# Designing a minibinder against angiopoietin-related protein 7

The target is angiopoietin-related protein 7 from scallops (Pectinidae).

Target sequence: MKSCKNFTIVSYEINAIDCSDVNPAVHCSGIYRITPKPGVSFDVYCDMDTENGPWTVIQNRQNGEEEFYRPWTDYKNGFGNLRGNFWLGNDAIHHITVPESNLRIELVTWLGDFGYAQYSTFRVGNETANYRLTVSGFSGNLTYDCMAFHNGMMFSTYDRDNDFSTRHCAFVYKGGWWYKSCYCTNLNGGEYMPGHGNTKSLVWHSFYPGIRYTHMMTTRMLVKRLRELN

Starting binder: MSEERKEEIKRDIKEIVRFVVGGDNTDYKSFPYDNKIEIVEELINFHGVDTDEKLRFVLDLLGIDFDEFKRKREKKRQ

The two are predicted to dock like this:
């Protein structure tokens, strides 16, 4: 029987490419050092408990304590706390999603309702490609496939406008995201608050049918890297 | 375009205005440009404004030149 008490240390002994190399039978959810590519190592939160895992967590919003209205360099390098609110960093996300990964998005509204989306294809380009998003293969219980809206877009921050709008979406909507003109979902939105109607909040369009701009109380983005099959 | 579809678009505009500008102001041509663009983009993305005919109707209500709007969007999407 696995005990998850006393797991307070980062494990460096597993030689993990990503969280899928961490054996959930003997290891608990927590922080692990991974090396997806020689010379590229960083810490991640591995989720051993969510179905069809293990998962590498790339984004977590649990409360309003972390600022998400941030410049390009912060979204590139990552910010926040791996045990709390954070963005893993676009460089790290690139390394764990190529050549291919699965994405899971989990949402909880301020009414306590849970929704999720999964994608059989998720890949983020490198910085030269402005972290361009590839995402497809939607499943889940959400009405709108919001990531399809964003598929193919480059990443934007308030200091780097790569969107398709004549407005500067990242500046207007206070986030760092794959903005188009502008969004269907805004999970890195800068204004954390209950309710609906604030377009700068954590939004997934039509989470409730017929109600636009429902705010999320919590969000998570999880990835599971696909290994090449021979 | 049918009168039914025109009325549907007008109802959608009123709803969007409440979130973008606030209130029930129907003097759409007087709205700030960025607010007008937000309304148009919402209609294109989620309200079936997917033809040039529908777009011309929407832009006329907002006082935006169709050719200028299309030109700016195409330039940005290069």
């Amino acid at each position: 029987m696995k005990s998850c008490k006393n797991f307070t240390i980062v494990s460096y002994e597993i030689n993990a490419i990503d969280c899928s190399d961490v054996n959930p039978a003997v290891h608990c959810s927590g922080i692990y050092r991974i090396t997806p590519k020689p010379g590229v190592s960083f810490d991640v939160y591995c989720d051993m408990d969510t179905e069809n895992g293990p998962w590498t967590v790339i984004q977590n919003r649990q409360n309003g304590e972390e600022e998400f209205y941030r410049p390009w360099t912060d979204y590139k390098n990552g910010f926040g706390n791996l045990r709390g609110n954070f963005w893993l960093g676009n460089d790290a996300i690139h390394h764990i999603t190529v050549p291919e990964s699965n994405l899971r998005i989990e949402l909880v509204t301020w009414l306590g309702d849970f929704g999720y989306a999964q994608y059989s294809t998720f890949r983020v380009g490198n910085e030269t490609a402005n972290y361009r998003l590839t995402v497809s293969g939607f499943s889940g219980n959400l009405t709108y496939d919001c990531m399809a809206f964003h598929n193919g877009m480059m990443f934007s921050t308030y200091d780097r406008d790569n969107d398709f709008s004549t407005r500067h979406c990242a500046f207007v909507y206070k986030g760092g995201w794959w903005y188009k003109s502008c969004y269907c979902t805004n999970l890195n939105g800068g204004e954390y608050m209950p309710g609906h109607g604030n377009t700068k909040s954590l939004v997934w369009h039509s989470f409730y049918p017929g109600i636009r701009y429902t705010h999320m109380m919590t969000t998570r983005m999880l990835v599971k890297r696909l290994r090449e099959l021979n | 375009m049918s009168e039914e579809r025109k009325e549907e678009i007008k109802r959608d505009i009123k709803e969007i205005v409440r979130f973008v500008v606030g209130g029930d102001n129907t003097d759409y041509k007087s709205f700030p440009y960025d607010n007008k663009i937000e309304i148009v983009e919402e209609l294109i993305n989620f309200h079936g404004v997917d033809t040039d005919e529908k777009l011309r109707f929407v832009l006329d209500l907002l006082g935006i030149d169709f050719d200028e709007f299309k030109r700016k969007r195409e330039k940005k999407r290069q």

All structures and binding effects here are computed, and it would take experiments to confirm them.

## Asn45→Leu

Can leucine stand in for the binder's Asn45, which rests against target Phe149 and hydrogen-bonds to the backbone of Ser181? Predicted affinity falls sharply. No reliable binding pose emerges, perhaps because leucine disrupts a close polar fit.

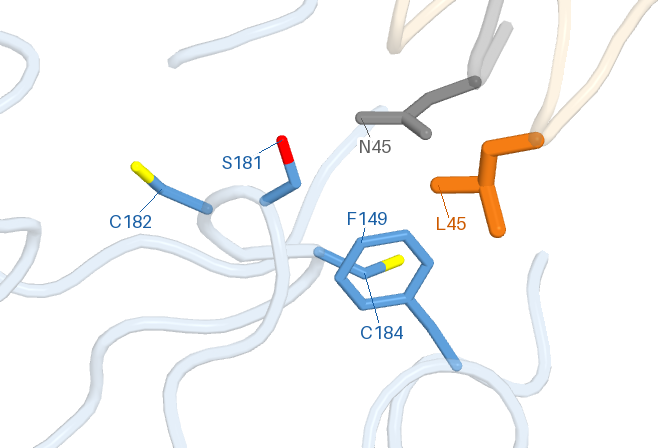
Asn45→Leu near Phe149 and Ser181, with the old side chain gray, the new one orange and target residues blue. These views use one predicted model apiece and draw its polar contacts as dashes; the discussion ignores those that don't recur across predictions.

## Arg77→Gln

What does glutamine do in place of Arg77, which lies against target Phe164 from helix 4? Predicted binding is improved, and the mutation is kept. Gln77 holds that contact and adds a hydrogen bond to Phe164's backbone, a likely source of the gain. Binder Phe19 loses touch with target Gly197.

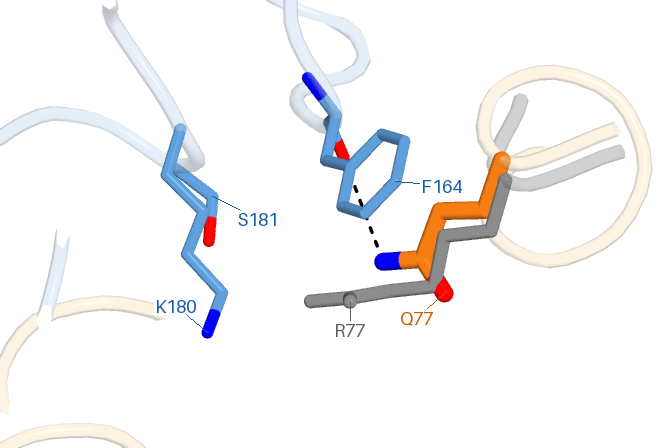
Arg77→Gln beside target Phe164.

## Tyr33→Thr

Does it matter if Tyr33, in helix 2 without a lasting target contact, becomes threonine? Predicted binding is essentially unchanged. Threonine makes no stable contact either, and tyrosine stays.

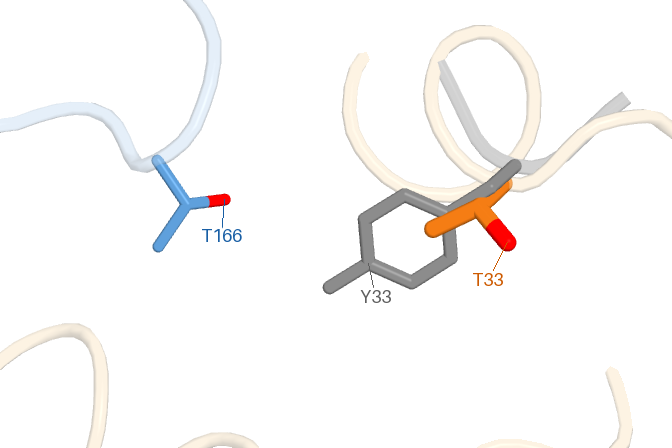
Tyr33→Thr near target Thr166.

## Asp34→Leu

How does leucine fare in place of Asp34, which sits against target Arg167? The predicted effect is strongly negative, leaving no credible pose. A negative charge probably suits this arginine's surroundings better than a hydrocarbon does.

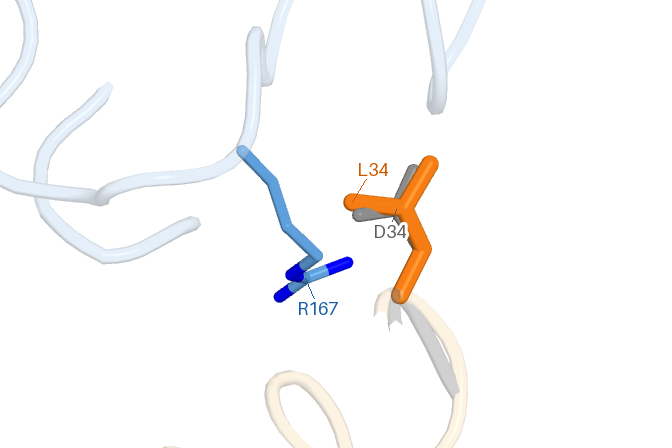
Asp34→Leu near target Arg167, with the variant laid onto the earlier pose.

## Arg73→Phe

Arg73 in helix 4 only grazes target Thr166 and Ser181, so what happens with phenylalanine there? Predicted binding is reduced. The ring finds no lasting partner, although binder Glu42 gains a hydrogen bond to target His205 and binder Lys76 settles against Ser165. The contacts do not clearly explain the loss.

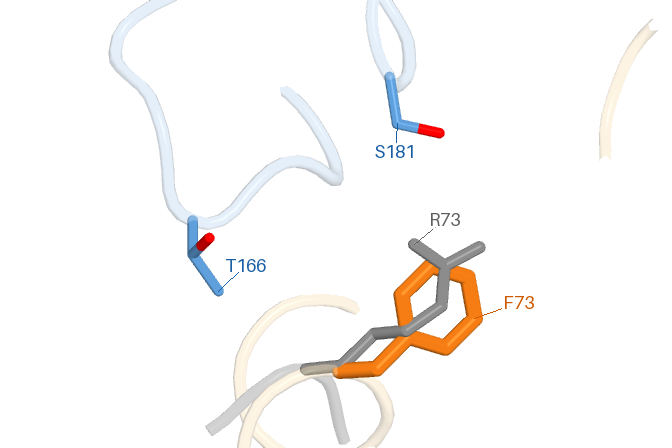
Arg73→Phe near target Thr166 and Ser181.

## Phe46→Asp and Lys76→Ile

What if two positions change together? Phe46 nestles against target Tyr144, Phe149, Cys184 and His205. Lys76 forms salt bridges with target Asp161 and Asp163, touches Phe164 and hydrogen-bonds to the Ser165 backbone.

With aspartate and isoleucine in their places, predicted affinity falls steeply and the pose becomes uncertain. Putting a charge in an aromatic patch and removing one from an acidic patch could both hurt, but this step cannot separate them.

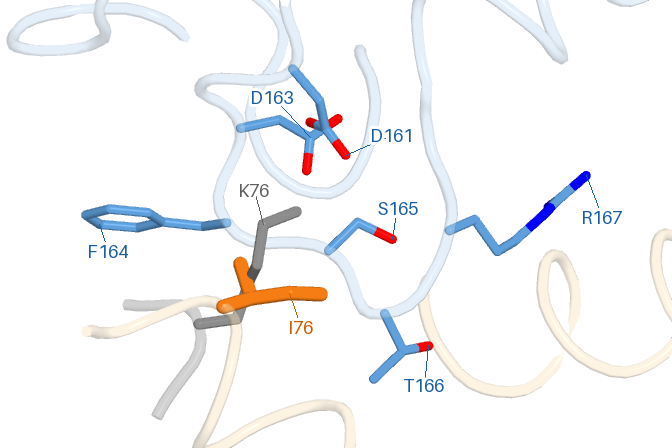
Lys76→Ile near target Asp161, Asp163, Phe164 and Ser165.

## Glu41→Gln

Glu41 in helix 2 makes a salt bridge with target Arg167, hydrogen-bonds to Ser165 and touches Ser181. Can neutral glutamine do the same job? Predicted binding is greatly reduced, with no dependable pose. The two side chains are nearly the same shape, so the charge is probably what counts.

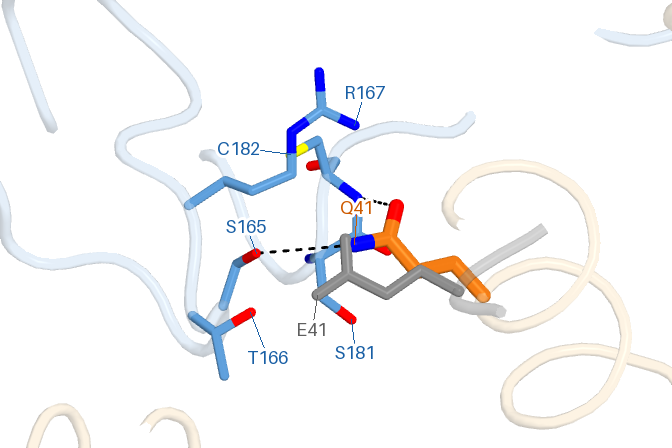
Glu41→Gln near target Ser165, Arg167 and Ser181.

## Asn45→Leu alongside Gln77

Does leucine at 45 behave differently now that the best design so far carries Gln77? Asn45 still meets target Phe149 and the Ser181 backbone. The predicted effect is again strongly negative, and the pose unresolved. The extra hydrogen bond in helix 4 apparently cannot compensate.

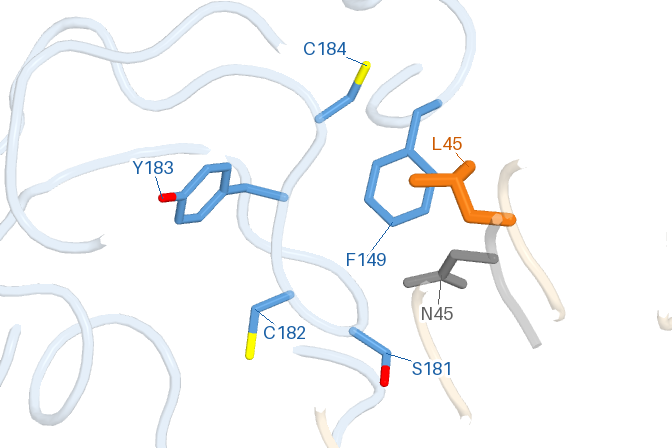
Asn45→Leu near target Phe149, Ser181 and Cys184.

## Asn45→Ser

How about serine, small and polar, for Asn45's contacts with target Phe149 and Ser181? Predicted affinity drops a long way, and no convincing pose is found. Polarity alone seems insufficient, and serine may be too short to reach both partners.

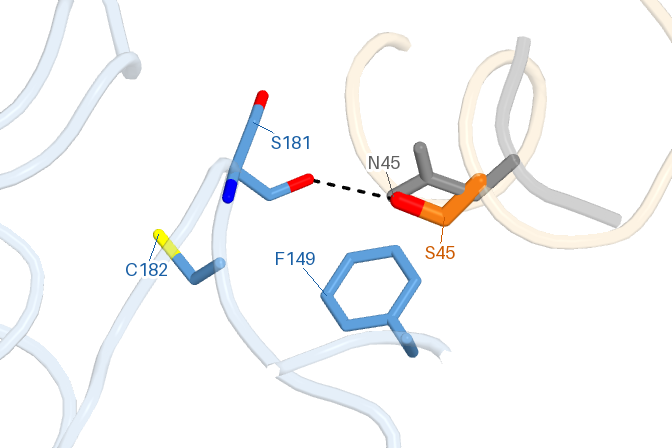
Asn45→Ser near target Phe149 and Ser181.

## Glu41→Arg

What follows from reversing the charge of Glu41, the partner of target Ser165, Arg167 and Ser181? Predicted binding is severely reduced, without a trustworthy pose. Like glutamine, arginine cannot supply the salt bridge, and it probably repels Arg167 too.

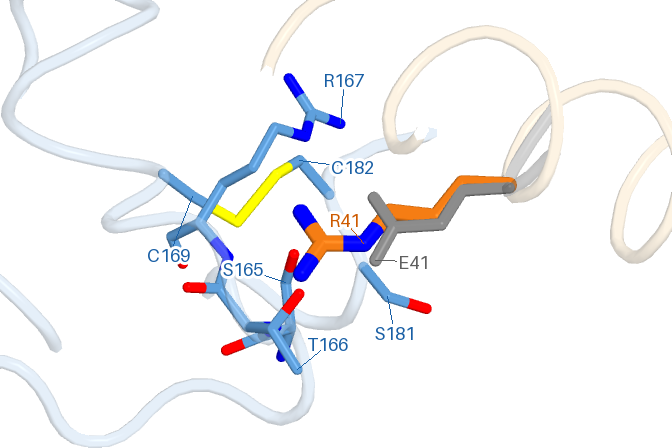
Glu41→Arg near target Ser165 and Arg167, with the variant laid onto the earlier pose.

## Glu38→Pro and Arg73→Ser

Glu38 lies against target Arg167, forming a salt bridge, and hydrogen-bonds to Tyr173, while Arg73 brushes Thr166 and Ser181. How do proline and serine do in their places? The predicted effect is strongly negative, with no settled pose. Proline may distort helix 2, though neither mutation is tested alone.

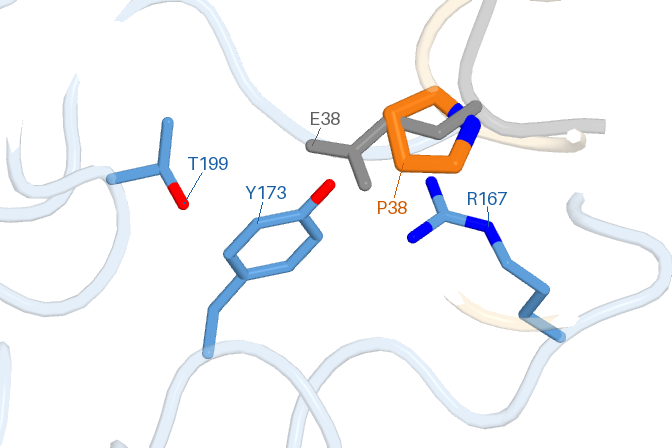
Glu38→Pro near target Arg167, Tyr173 and Thr199.

## Phe19→Asp

Phe19 in helix 1 leans on target Arg212 and Tyr213. What does aspartate make of that spot? Predicted affinity rises, and this becomes the best design so far.

Asp19 still touches Tyr213 and forms a salt bridge with Arg212, suggesting that charge pairing serves better here than an aromatic ring. Binder Ile16 now reaches Arg212 too. Binder Glu38 trades its packing against target Arg167 for packing against Tyr173 and a hydrogen bond to Thr199.

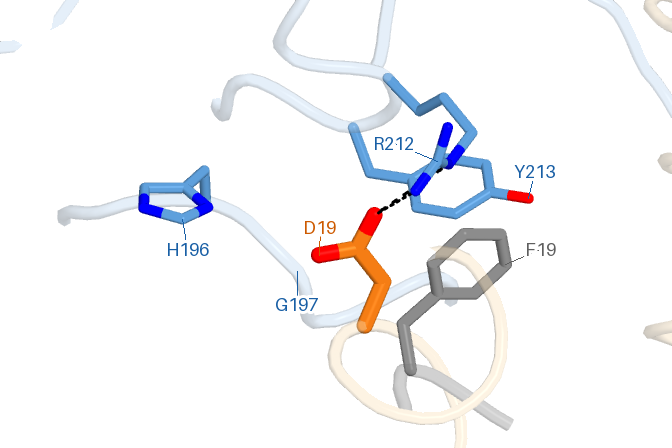
Phe19→Asp beside target Arg212 and Tyr213.

## Asp19→Leu and Glu41→Gln

What happens when both acids turn neutral? Asp19 pairs with target Arg212 and touches Tyr213, while Glu41 engages Ser165, Arg167 and Ser181. Predicted binding is much reduced, and no reliable pose remains. Glu41→Gln already did this alone, so the step says little about leucine at 19.

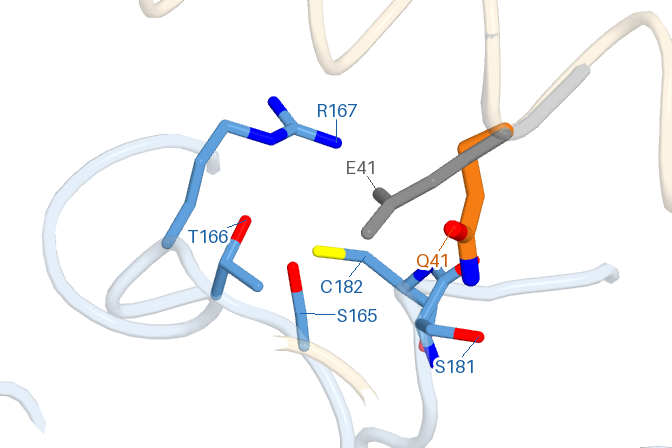
Glu41→Gln near target Ser165 and Arg167, with the variant laid onto the earlier pose.

## Asp12→Leu

Asp12 in helix 1 has no persistent target contact, so does leucine make a difference? The predicted effect is positive, and the mutation is carried forward. Leu12 only skims target Arg212, which hardly explains the gain. Leucine's greater preference for helices may contribute.

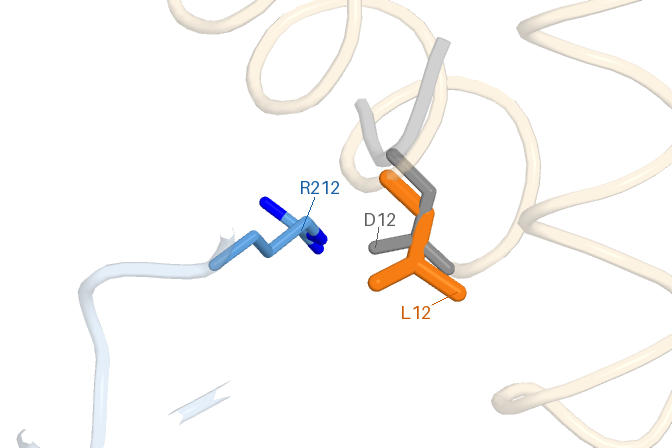
Asp12→Leu near target Arg212.

## Val21→Leu and Glu38→Thr

Val21 in helix 1 makes no regular target contact, while Glu38 rests against target Tyr173 and hydrogen-bonds to it and Thr199. What do leucine and threonine bring? Predicted binding is improved, and both are kept.

Leu21 also lacks a lasting contact, and Thr38 hydrogen-bonds to target Arg167 and Tyr173. Elsewhere on the binder, Val20 meets target Thr199, Tyr33 hydrogen-bonds to Thr166 and Asp34 gains a backbone hydrogen bond with Arg167, while Asp19 loses Tyr213. The shorter side chain at 38 may let the binder sit closer, but the credit belongs to the pair.

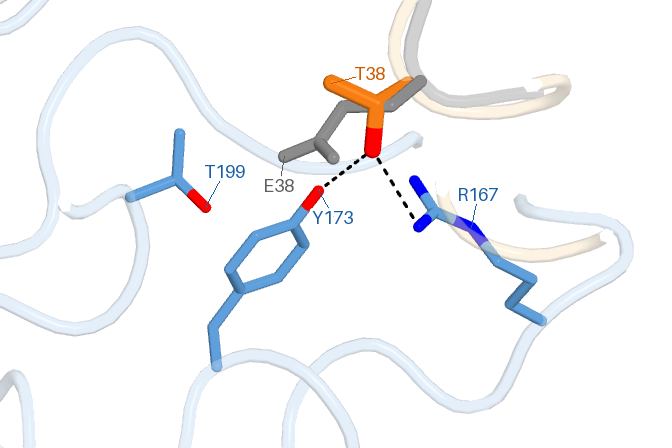
Glu38→Thr near target Arg167, Tyr173 and Thr199.

## Glu15→Leu

Can leucine replace Glu15, another helix 1 salt-bridge partner of target Arg212? Predicted affinity falls. Leu15 makes only glancing contact with the arginine, so the lost charge pair is the likely cause.

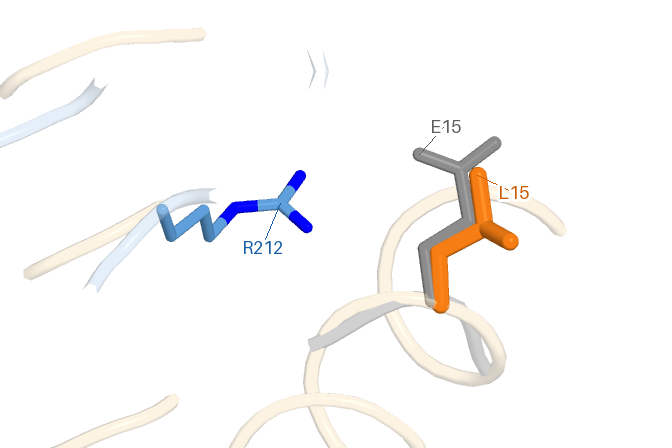
Glu15→Leu near target Arg212.

## Phe46→Gln

How does glutamine compare with Phe46, which sits against target Tyr144, Cys184 and His205? Predicted binding is sharply reduced, with no credible pose. This patch probably needs a broad nonpolar surface, which neither glutamine nor the earlier aspartate offers.

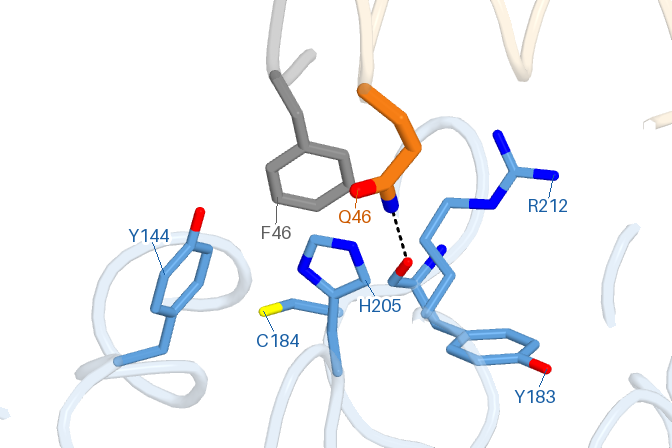
Phe46→Gln near target Tyr144, Cys184 and His205.

## Asn45→His

Can histidine take over Asn45's contact with target Phe149 and its hydrogen bond to the Ser181 backbone? The predicted effect is strongly negative. Yet His45 keeps both and adds another hydrogen bond to Ser181, while binder Arg73 loses one to that residue. These contacts do not explain so large a drop. Together with leucine and serine, the result suggests that asparagine's exact size and polarity matter.

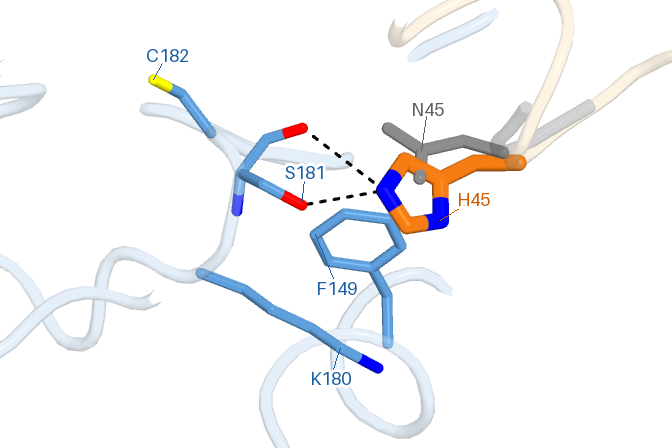
Asn45→His near target Phe149 and Ser181.

## The resulting design

The best design overall carries Asp12→Leu, Phe19→Asp, Val21→Leu, Glu38→Thr and Arg77→Gln. Its predicted binding is greatly improved over the start, and its interface is modelled with confidence.

Final binder: MSEERKEEIKRLIKEIVRDVLGGDNTDYKSFPYDNKITIVEELINFHGVDTDEKLRFVLDLLGIDFDEFKRKREKKQQ

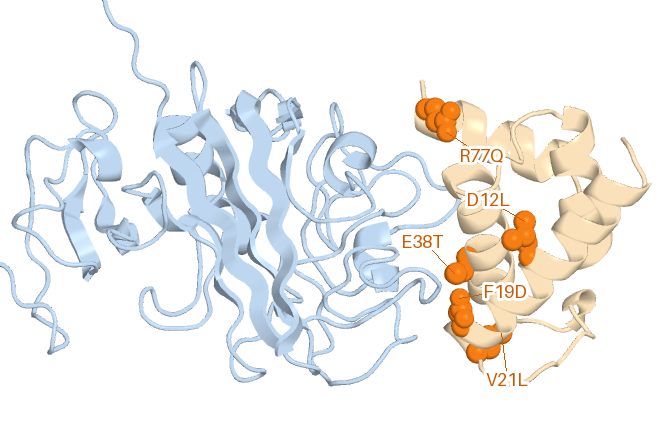
The final complex, with the target pale blue, the binder pale orange and side chains that differ from the start as orange spheres.

## What this target wants

The predictions favor acidic side chains around two target arginines. Arg167 is met by binder Glu41 and Asp34, and Arg212 by Glu15, Asp19 and Glu42, the last never mutated here. Position 38 accommodates a small polar threonine, which bonds to target Arg167 and Tyr173.

At the end of helix 2, the predictions favor asparagine at 45, facing target Phe149 and Ser181, and the aromatic Phe46 against Tyr144, Cys184 and His205. In helix 4, they favor Gln77 beside target Phe164 and arginine over phenylalanine at 73. Lys76 complements target Asp161 and Asp163, though it was never changed alone.

The changes predicted to be most worth avoiding are removing the charge at 41, putting leucine at 34, replacing Asn45 and making position 46 polar. Leucine at 15 costs less, and proline at 38 is suspect. The modelled gains come mostly from the edges of the interface, with Glu41, Asn45 and Phe46 left intact.